A tryptophan, set in a loop between a cysteine and a glycine, is the landmark of this site on the RlpA-like double-psi beta-barrel domain-containing protein from an unclassified Streptomyces. The site also offers several aspartates and a strand bearing a phenylalanine next to a tyrosine. The binder is a nanobody of 120 residues, numbered sequentially along the chain rather than by an antibody scheme.

The target sequence, which may be one domain of the protein, is: MHHGKATFYTDAGTGACGKPLDAATQRIVAVAQKWWTTANPNRDPLCHTKVRVTYRGRSITVPVRDKCWGCAPNAIDLGAPAFAKLGNPAQGVLKGVKWKFVR

The starting nanobody is: QVQLQESGGGLVQPGGSLRLSCTASESISSLGPMGWYRQISGKERELVARIYIALSILDYSDSVKGRFTITRDNTKNTVYLQMNSLKRGDTAVYYCNARKRRDGGYYFIWGQGTQVTVSS

The predicted pose of the binder on its target:
């Protein structure tokens, strides 16, 4: 179980797992570079992994689809629709989220 | 590589106003969320204002709400920060921030910073 902050992003393009993504419309998550174990992230086990995020009694589970090169280890960056299930987008940052990798 | 250039900083009296500009070397609509961060001397860099261009969502830190306004001009590849009712506690180096997608994810882009000094 990890403790950190959750933010959201809206990028579109080829994701870390080699498929098109659109963070503005999809329930996905980017995790910090620390968690990725392969030089080519398309083959990384994370691409078959999900993250469960809990914030103030609300939980969602979303697939890992992206790599954040500059994020702190326990920070997660959610697609906008995923973030909206946890908190108000106008907050921009949810402090004190709990999260873990799940299948 | 994408470059961000800040401008518009300077010395201003308490209660005064400044407008910061951040011009990108490519279209700002392709750079994800953009925003302004500041570093007060001796402190960590903190978010001031952020614009989610794709969703037209604005995010302000509590310390600047009602005083600062972030806007954009896509034709000039520029994001602005209008700073009104400036206080001595707003003295900092202000940095523009964006994101750039590359193979295997995305990375953050930072400008060089522009100094804002609020002093009588």
């Amino acid at each position: 179980m990890h403790h950190g902050k959750a933010t959201f992003y809206t990028d579109a393009g080829t994701g870390a797992c080699g498929k098109p993504l659109d963070a503005a419309t999809q329930r996905i998550v980017a995790v910090a570079q620390k968690w990725w174990t392969t030089a080519n992230p398309n083959r990384d086990p994370l691409c078959h992994t999900k993250v469960r995020v809990t914030y103030r009694g609300r939980s969602i589970t979303v697939p890992v689809r992206d790599k954040c090169w500059g994020c702190a280890p326990n920070a997660i960056d959610l697609g906008a629709p995923a973030f909206a299930k946890l908190g108000n987008p106008a907050q921009g940052v949810l402090k004190g989220v709990k999260w873990k990798f799940v299948r | 590589q994408v470059q961000l250039q800040e401008s518009g900083g300077g010395l201003v009296q308490p209660g005064g106003s400044l407008r910061l500009s951040c011009t990108a070397s490519e279209s700002i609509s392709s750079l994800g969320p953009m925003g302004w961060y500041r570093q007060i001397s001796g402190k960590e860099r903190e978010l001031v204002a952020r614009i989610y261009i794709a969703l037209s969502i604005l995010d302000y830190s509590d310390s600047v709400k009602g005083r600062f306004t972030i806007t954009r001009d896509n034709t000039k590849n520029t994001v602005y920060l209008q700073m009104n009712s400036l206080k001595r506690g707003d003295t900092a180096v202000y940095y523009c921030n964006a994101r750039k997608r590359r193979d295997g994810g995305y990375y953050f882009i930072w400008g060089q910073g522009t100094q804002v000094t609020v002093s009588s």

Every structure and binding outcome here is a prediction drawn from a modeled interface, not a measurement. Each candidate is made from the baseline, the best design so far, and compared with it. Target residues are always labeled as such, and all others belong to the nanobody.

At the start, CDR3 supplies most of the contacts. Y106 lies against target Y9, A30, D66 and C68, hydrogen-bonds to target D77, and pairs its backbone with that of target K67 and W69. R99 and R101 form salt bridges with target aspartates, while G104, Y107 and F108 meet the tryptophan's loop. P33 in CDR1 and Y52, L55 and I57 in CDR2 cover target F8, Y9 and T10.

The first candidate combines A54V in CDR2 with G105V in CDR3, and our calculations indicate that the pair strongly disfavors complex formation. A54 only grazes target T10, and G105 lies lightly against target A16, D66, K67 and W69. With the valines, no reliable complex is modeled. A branched side chain may not fit where the glycine sits, but neither substitution is tested alone.

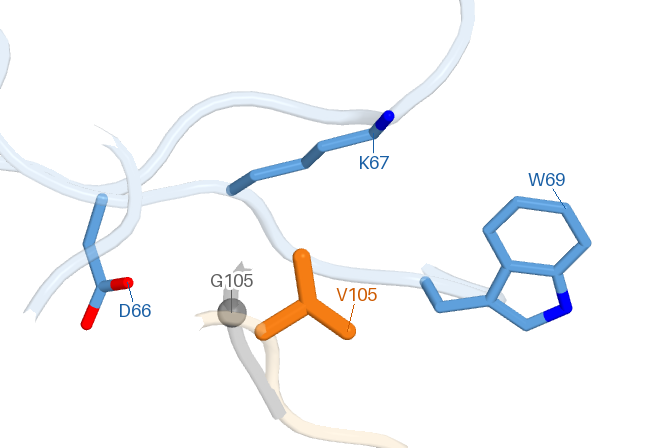
G105V is shown beside target D66, K67 and W69, with the old residue in gray, the new one in orange and the target in blue. Here and below, any dashes link polar atoms that lie close in one sampled model; some don't hold up in repeat predictions, and the text doesn't count them.

With R50Q in CDR2, the binder may well bind less avidly, according to the prediction. The arginine just reaches target G92 and V93, whereas the shorter, neutral glutamine makes no lasting contact. The hydrogen bond from the G104 backbone to target W69 also disappears, suggesting that a change at the edge can affect how CDR3 sits.

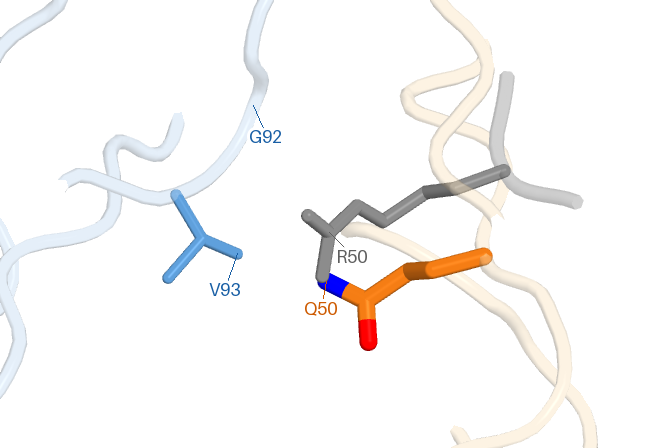
R50Q is shown near target G92 and V93.

With R50L and Y106W together, predicted binding comes out far weaker than for the baseline. Leucine replaces a marginal contact with target G92 and V93, while tryptophan replaces the closely surrounded tyrosine that bonds to target D77. The nanobody can no longer be placed with confidence, so its new contacts are unknown.

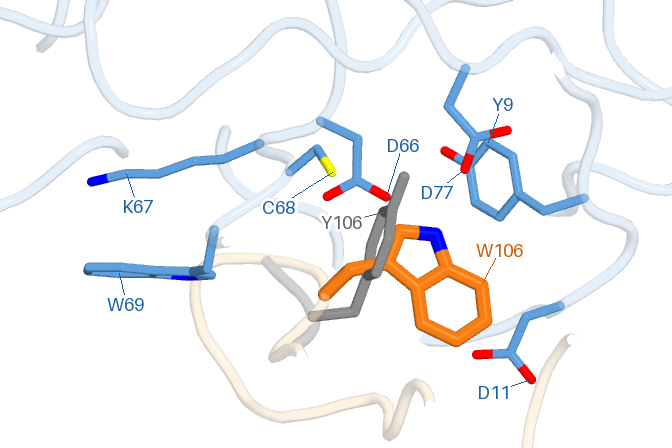
Y106W is shown among target Y9, D11, D66, K67, C68, W69 and D77.

The next candidate carries Y106W alone, which our calculations indicate strongly disfavors complex formation. Again no dependable arrangement emerges, so this substitution is damaging even without R50L. Tyrosine offers a ring to pack against target Y9 and C68 and a hydroxyl suited to target D77. The bulkier indole lacks that hydroxyl and probably fits the space poorly.

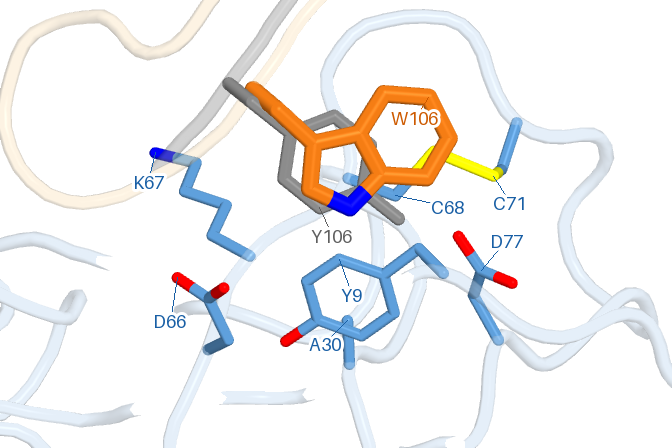
Y106W is shown with target Y9, A30, D66, K67, C68, C71 and D77.

With G105T and F108S, the model suggests that the binder may well bind far less avidly. F108 rests on target C68, G70 and C71, and the candidate has no well-defined bound position. Serine cannot supply the ring's nonpolar surface, and threonine adds a branched side chain beside Y106. Either could be responsible.

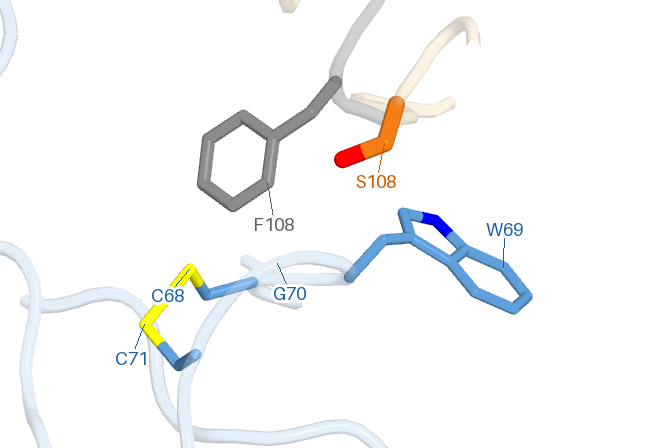
F108S is shown against target C68, W69, G70 and C71.

With R101L in CDR3, computed binding comes out much weaker than for the baseline. The arginine forms salt bridges with target D11 and D66, lies on target G13 and hydrogen-bonds to the backbone of target T14. Leucine has neither the charge nor the side-chain donors for this acidic patch, which plausibly explains why no convincing complex results.

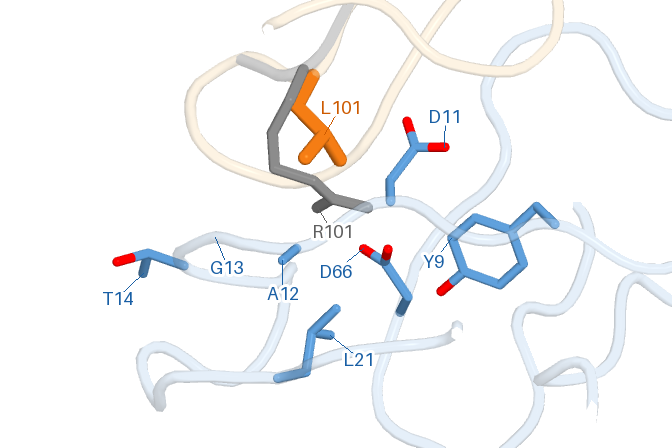
R101L is shown with nearby target residues, including D11, G13, T14 and D66.

Y52H in CDR2 comes paired with R102F in CDR3, and our calculations indicate that together they favor complex formation. Histidine keeps the tyrosine's contact with target F8 and adds target T10. Phenylalanine settles against target W69, whereas the arginine had no stable partner. Contact between aromatic rings is an attractive explanation, but both positions gain and the credit cannot be divided. This candidate becomes the baseline.

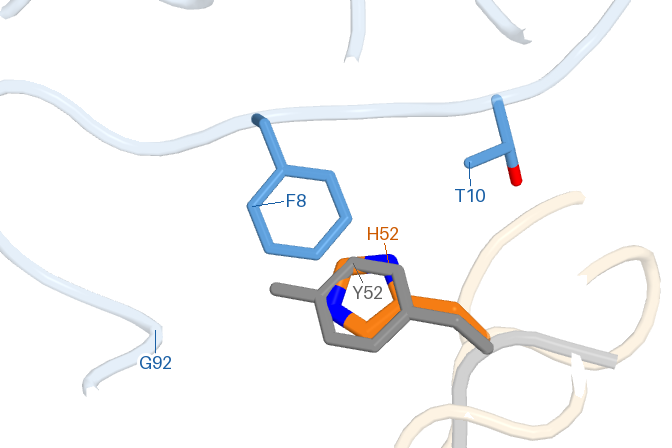
Y52H is shown beside target F8, T10 and G92.

With M34V in CDR1 and H52W, the binder may well bind more avidly in the model. Position 34 makes no regular target contact before or after. W52 extends the histidine's packing to target Y9 and G92 and hydrogen-bonds to the backbone of target F8. Elsewhere, the G32 backbone bonds to target D11 and R99 meets target Y9, while R50 and D59 give up a hydrogen bond and a packing contact, respectively, with target G92. The broad indole and its NH donor probably drive the gain, although M34V may act indirectly. Both substitutions are carried forward.

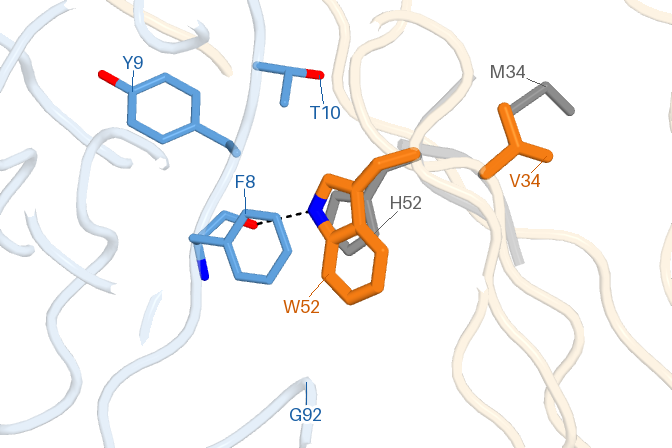
H52W and M34V are shown with target F8, Y9, T10 and G92.

With R99K in CDR3, predicted binding comes out far weaker than for the baseline. Lysine preserves the salt bridge to target D77 but not the packing against target Y9. L55 gains target F8, yet P33 loses its packing with target Y9, W52 its packing with target T10, and G32 its bond to target D11. Charge alone seems insufficient, perhaps because arginine's flat guanidinium group also suits the neighboring aromatic ring.

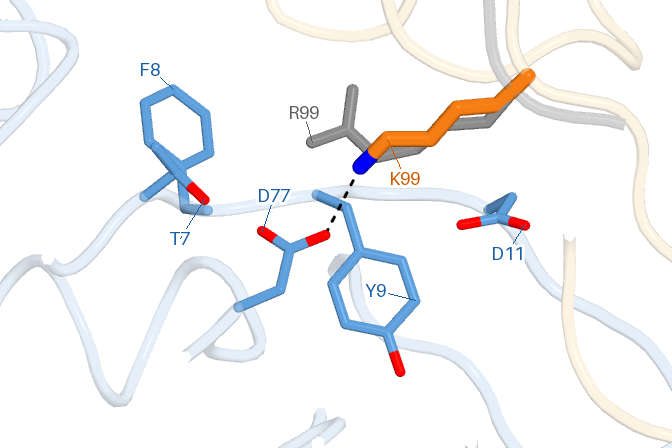
R99K is shown among target T7, F8, Y9, D11 and D77.

For L58N in CDR2, our calculations indicate less favorable complex formation. Leucine only brushes target A90, and asparagine holds no contact. However, W52 no longer packs against target T10, nor I57 against target F8. The leucine may therefore help to position its neighbors.

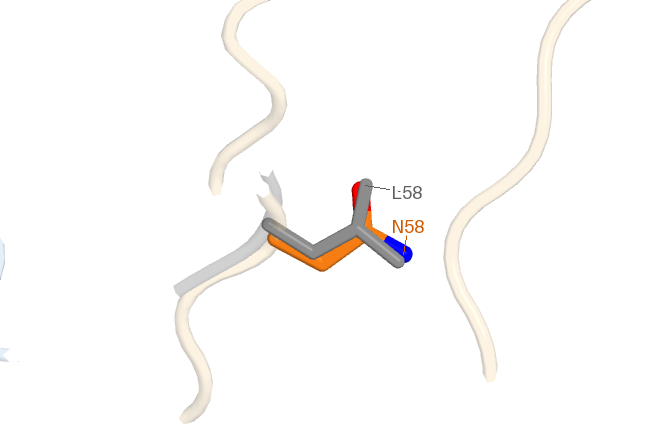
L58N is shown with no target residue close enough to be drawn.

With F108I, the prediction is that the binder may well bind less avidly. Isoleucine retains target C68 and G70 but loses target C71. A new backbone hydrogen bond with target W69, and packing of Y107 against the same residue, apparently do not compensate. The flat ring may cover this stretch better than a branched chain does.

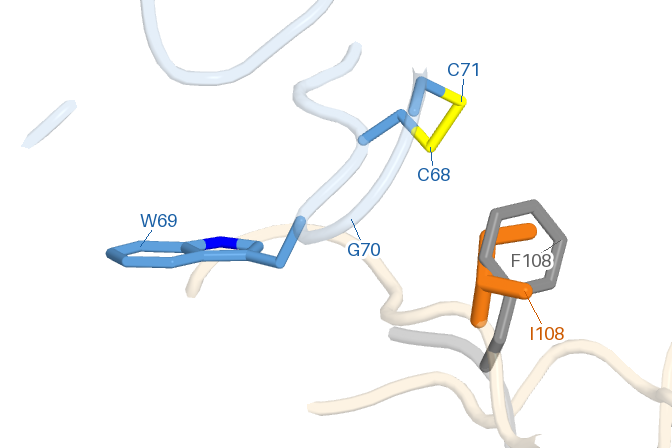
F108I is shown against target C68, W69, G70 and C71.

With D103P and F108L, both in CDR3, modeled binding comes out far weaker than for the baseline. Leucine keeps target C71 and gains a backbone bond with target W69, but releases target C68 and G70. Proline, like the aspartate, only skims the region of target G15 and A16. Y107 again meets target W69, while G104 loses its bond to that residue and R101 its packing against target G13. Proline may distort the loop, though its effect cannot be separated from the loss of the aromatic ring.

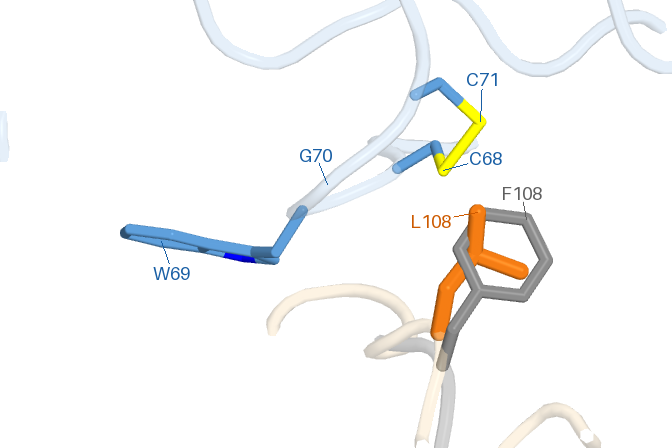
F108L is shown beside target C68, W69, G70 and C71.

Our calculations indicate that D59M, in CDR2, favors complex formation. The aspartate hovers at the edge of target A90, Q91 and G92, whereas methionine packs against target G92. A flexible, nonpolar chain probably suits this uncharged surface better than a carboxylate, which is costly to remove from water. The G32 backbone bond to target D11 is lost, but the balance is favorable and M59 joins the baseline.

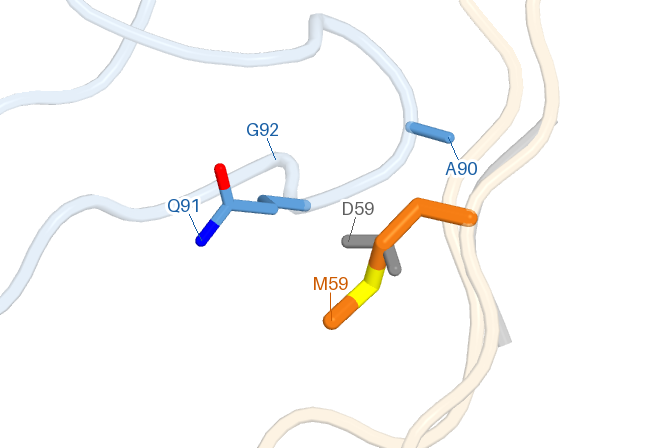
D59M is shown near target A90, Q91 and G92.

With G105N and Y106K, the binder may well bind far less avidly, as computed. No trustworthy complex remains to inspect. Lysine removes the ring seated among target Y9, A30, D66, C68 and D77, and asparagine adds bulk where glycine approaches target K67 and W69. Both could disturb the backbone pairing there.

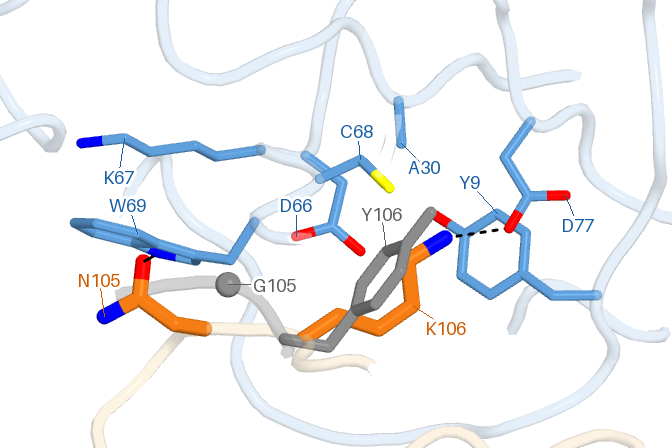
Y106K and G105N are shown among target Y9, A30, D66, K67, C68, W69 and D77.

With F102I and G105L, predicted binding comes out much weaker than for the baseline. The aromatic partner of target W69 at position 102 is removed, the glycine near that same tryptophan is enlarged, and the model finds no secure placement. Every replacement of G105 has ended this way, hinting at tight space or a backbone shape that needs glycine, but each has come with a second substitution.

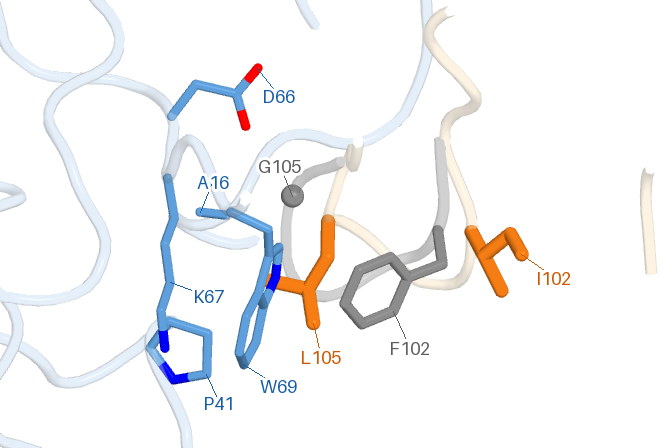
G105L and F102I are shown with target A16, P41, D66, K67 and W69.

When I57G in CDR2 accompanies Y106K, our calculations indicate that complex formation is strongly disfavored. Glycine abandons the isoleucine's packing against target F8 and P89. Lysine keeps the backbone pairing, touches target Y9 and C68 and forms a salt bridge with target D77, but loses target A30 and D66. R99 also loses target Y9, although R101 gains packing with target D11 and Y107 with target W69. The new salt bridge seems unable to repay the combined loss of packing.

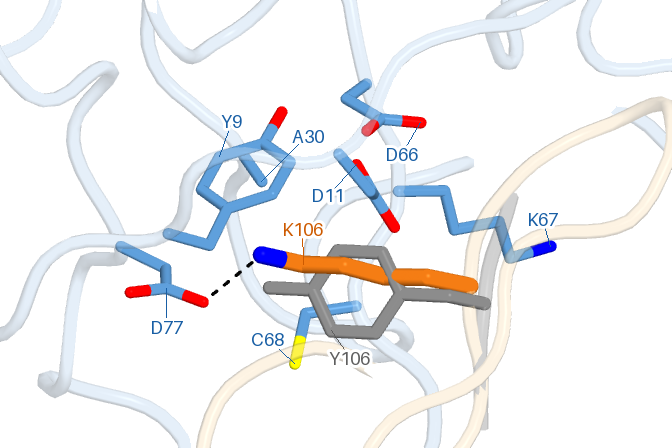
Y106K is shown among target Y9, D11, A30, D66, K67, C68 and D77.

With I57W and M59L, the model suggests that the binder may well bind much less avidly. Despite its size, tryptophan finds no consistent contact in place of those with target F8 and P89. Leucine only grazes target A90, Q91 and G92, without the methionine's packing. P33 also loses target Y9 and W52 loses target G92, so one or both shapes may unsettle this side of the interface.

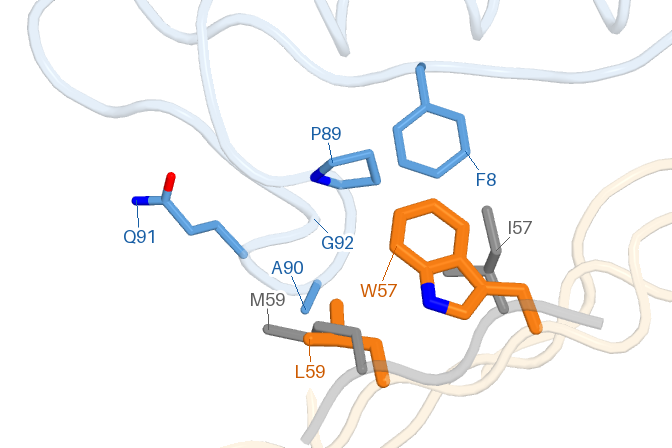
M59L and I57W are shown with target F8, P89, A90, Q91 and G92.

With G32K in CDR1, computed binding comes out far weaker than for the baseline. Like glycine, lysine makes only glancing contact with target T10 and D11, and it forms no salt bridge. Meanwhile W52 loses its packing against target G92, and I57 against target F8. The local contacts do not explain so large an effect, which may reflect a change in loop shape.

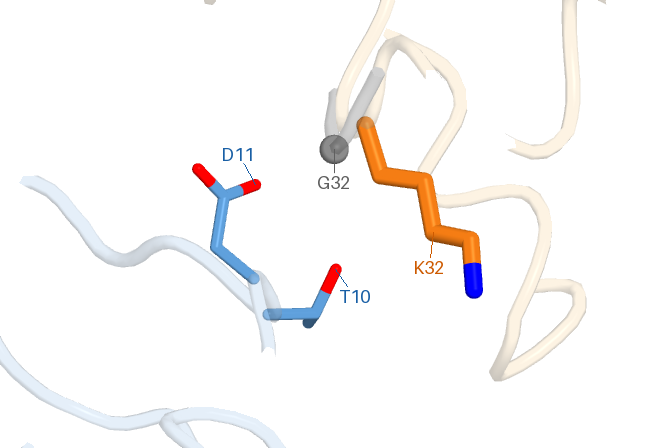
G32K is shown beside target T10 and D11.

Our calculations indicate that F102W is roughly neutral toward complex formation. Either ring lies against target W69, and the larger one finds no additional partner. Phenylalanine appears sufficient and stays in the baseline.

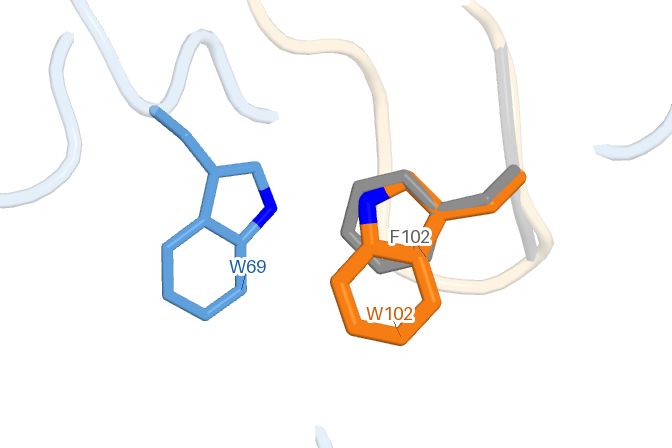
F102W is shown against target W69.

The best design overall is the candidate that introduces D59M. It differs from the start by M34V, Y52W (reached through histidine), D59M and R102F. Its interface is modeled with confidence, and its predicted binding is far better than that of the starting nanobody.

Its sequence is: QVQLQESGGGLVQPGGSLRLSCTASESISSLGPVGWYRQISGKERELVARIWIALSILMYSDSVKGRFTITRDNTKNTVYLQMNSLKRGDTAVYYCNARKRFDGGYYFIWGQGTQVTVSS

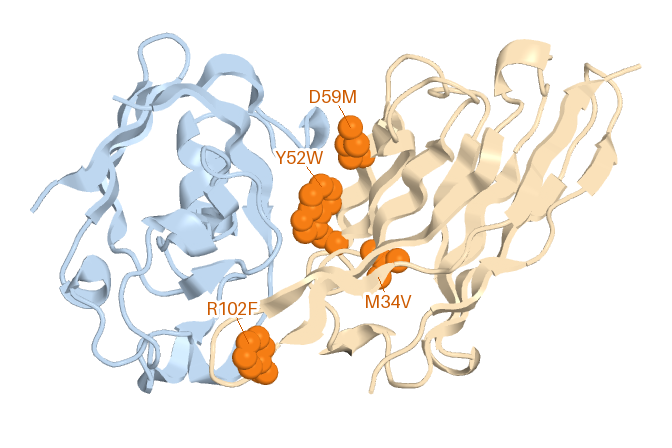
The whole final complex is shown with the target in pale blue, the binder in pale orange and the side chains that differ from the start as orange spheres.

The predictions favor a binder whose CDR3 matches the target's aspartates in both polarity and shape. That means tyrosine at 106, packed closely and bonded to target D77, arginine at 99 for target D77 and Y9, and arginine at 101 for target D11 and D66. Around the target's W69 loop they favor an aromatic ring at 102, where phenylalanine and tryptophan serve about equally, and phenylalanine at 108. Across target F8, T10, P89 and G92 they favor largely nonpolar packing from tryptophan at 52, isoleucine at 57 and methionine at 59. P33, L55 and G104 also make contacts, but no alternatives to them are tested.

The same predictions argue against tryptophan at 106, lysine at 99 or 32, leucine at 101 and smaller, nonaromatic side chains at 108. On the weaker evidence of paired substitutions, they also favor leaving G105 and I57 as they are. R50 and L58 are worth retaining despite their slight contact with the target, since replacing either weakens predicted binding and costs contacts elsewhere in the interface.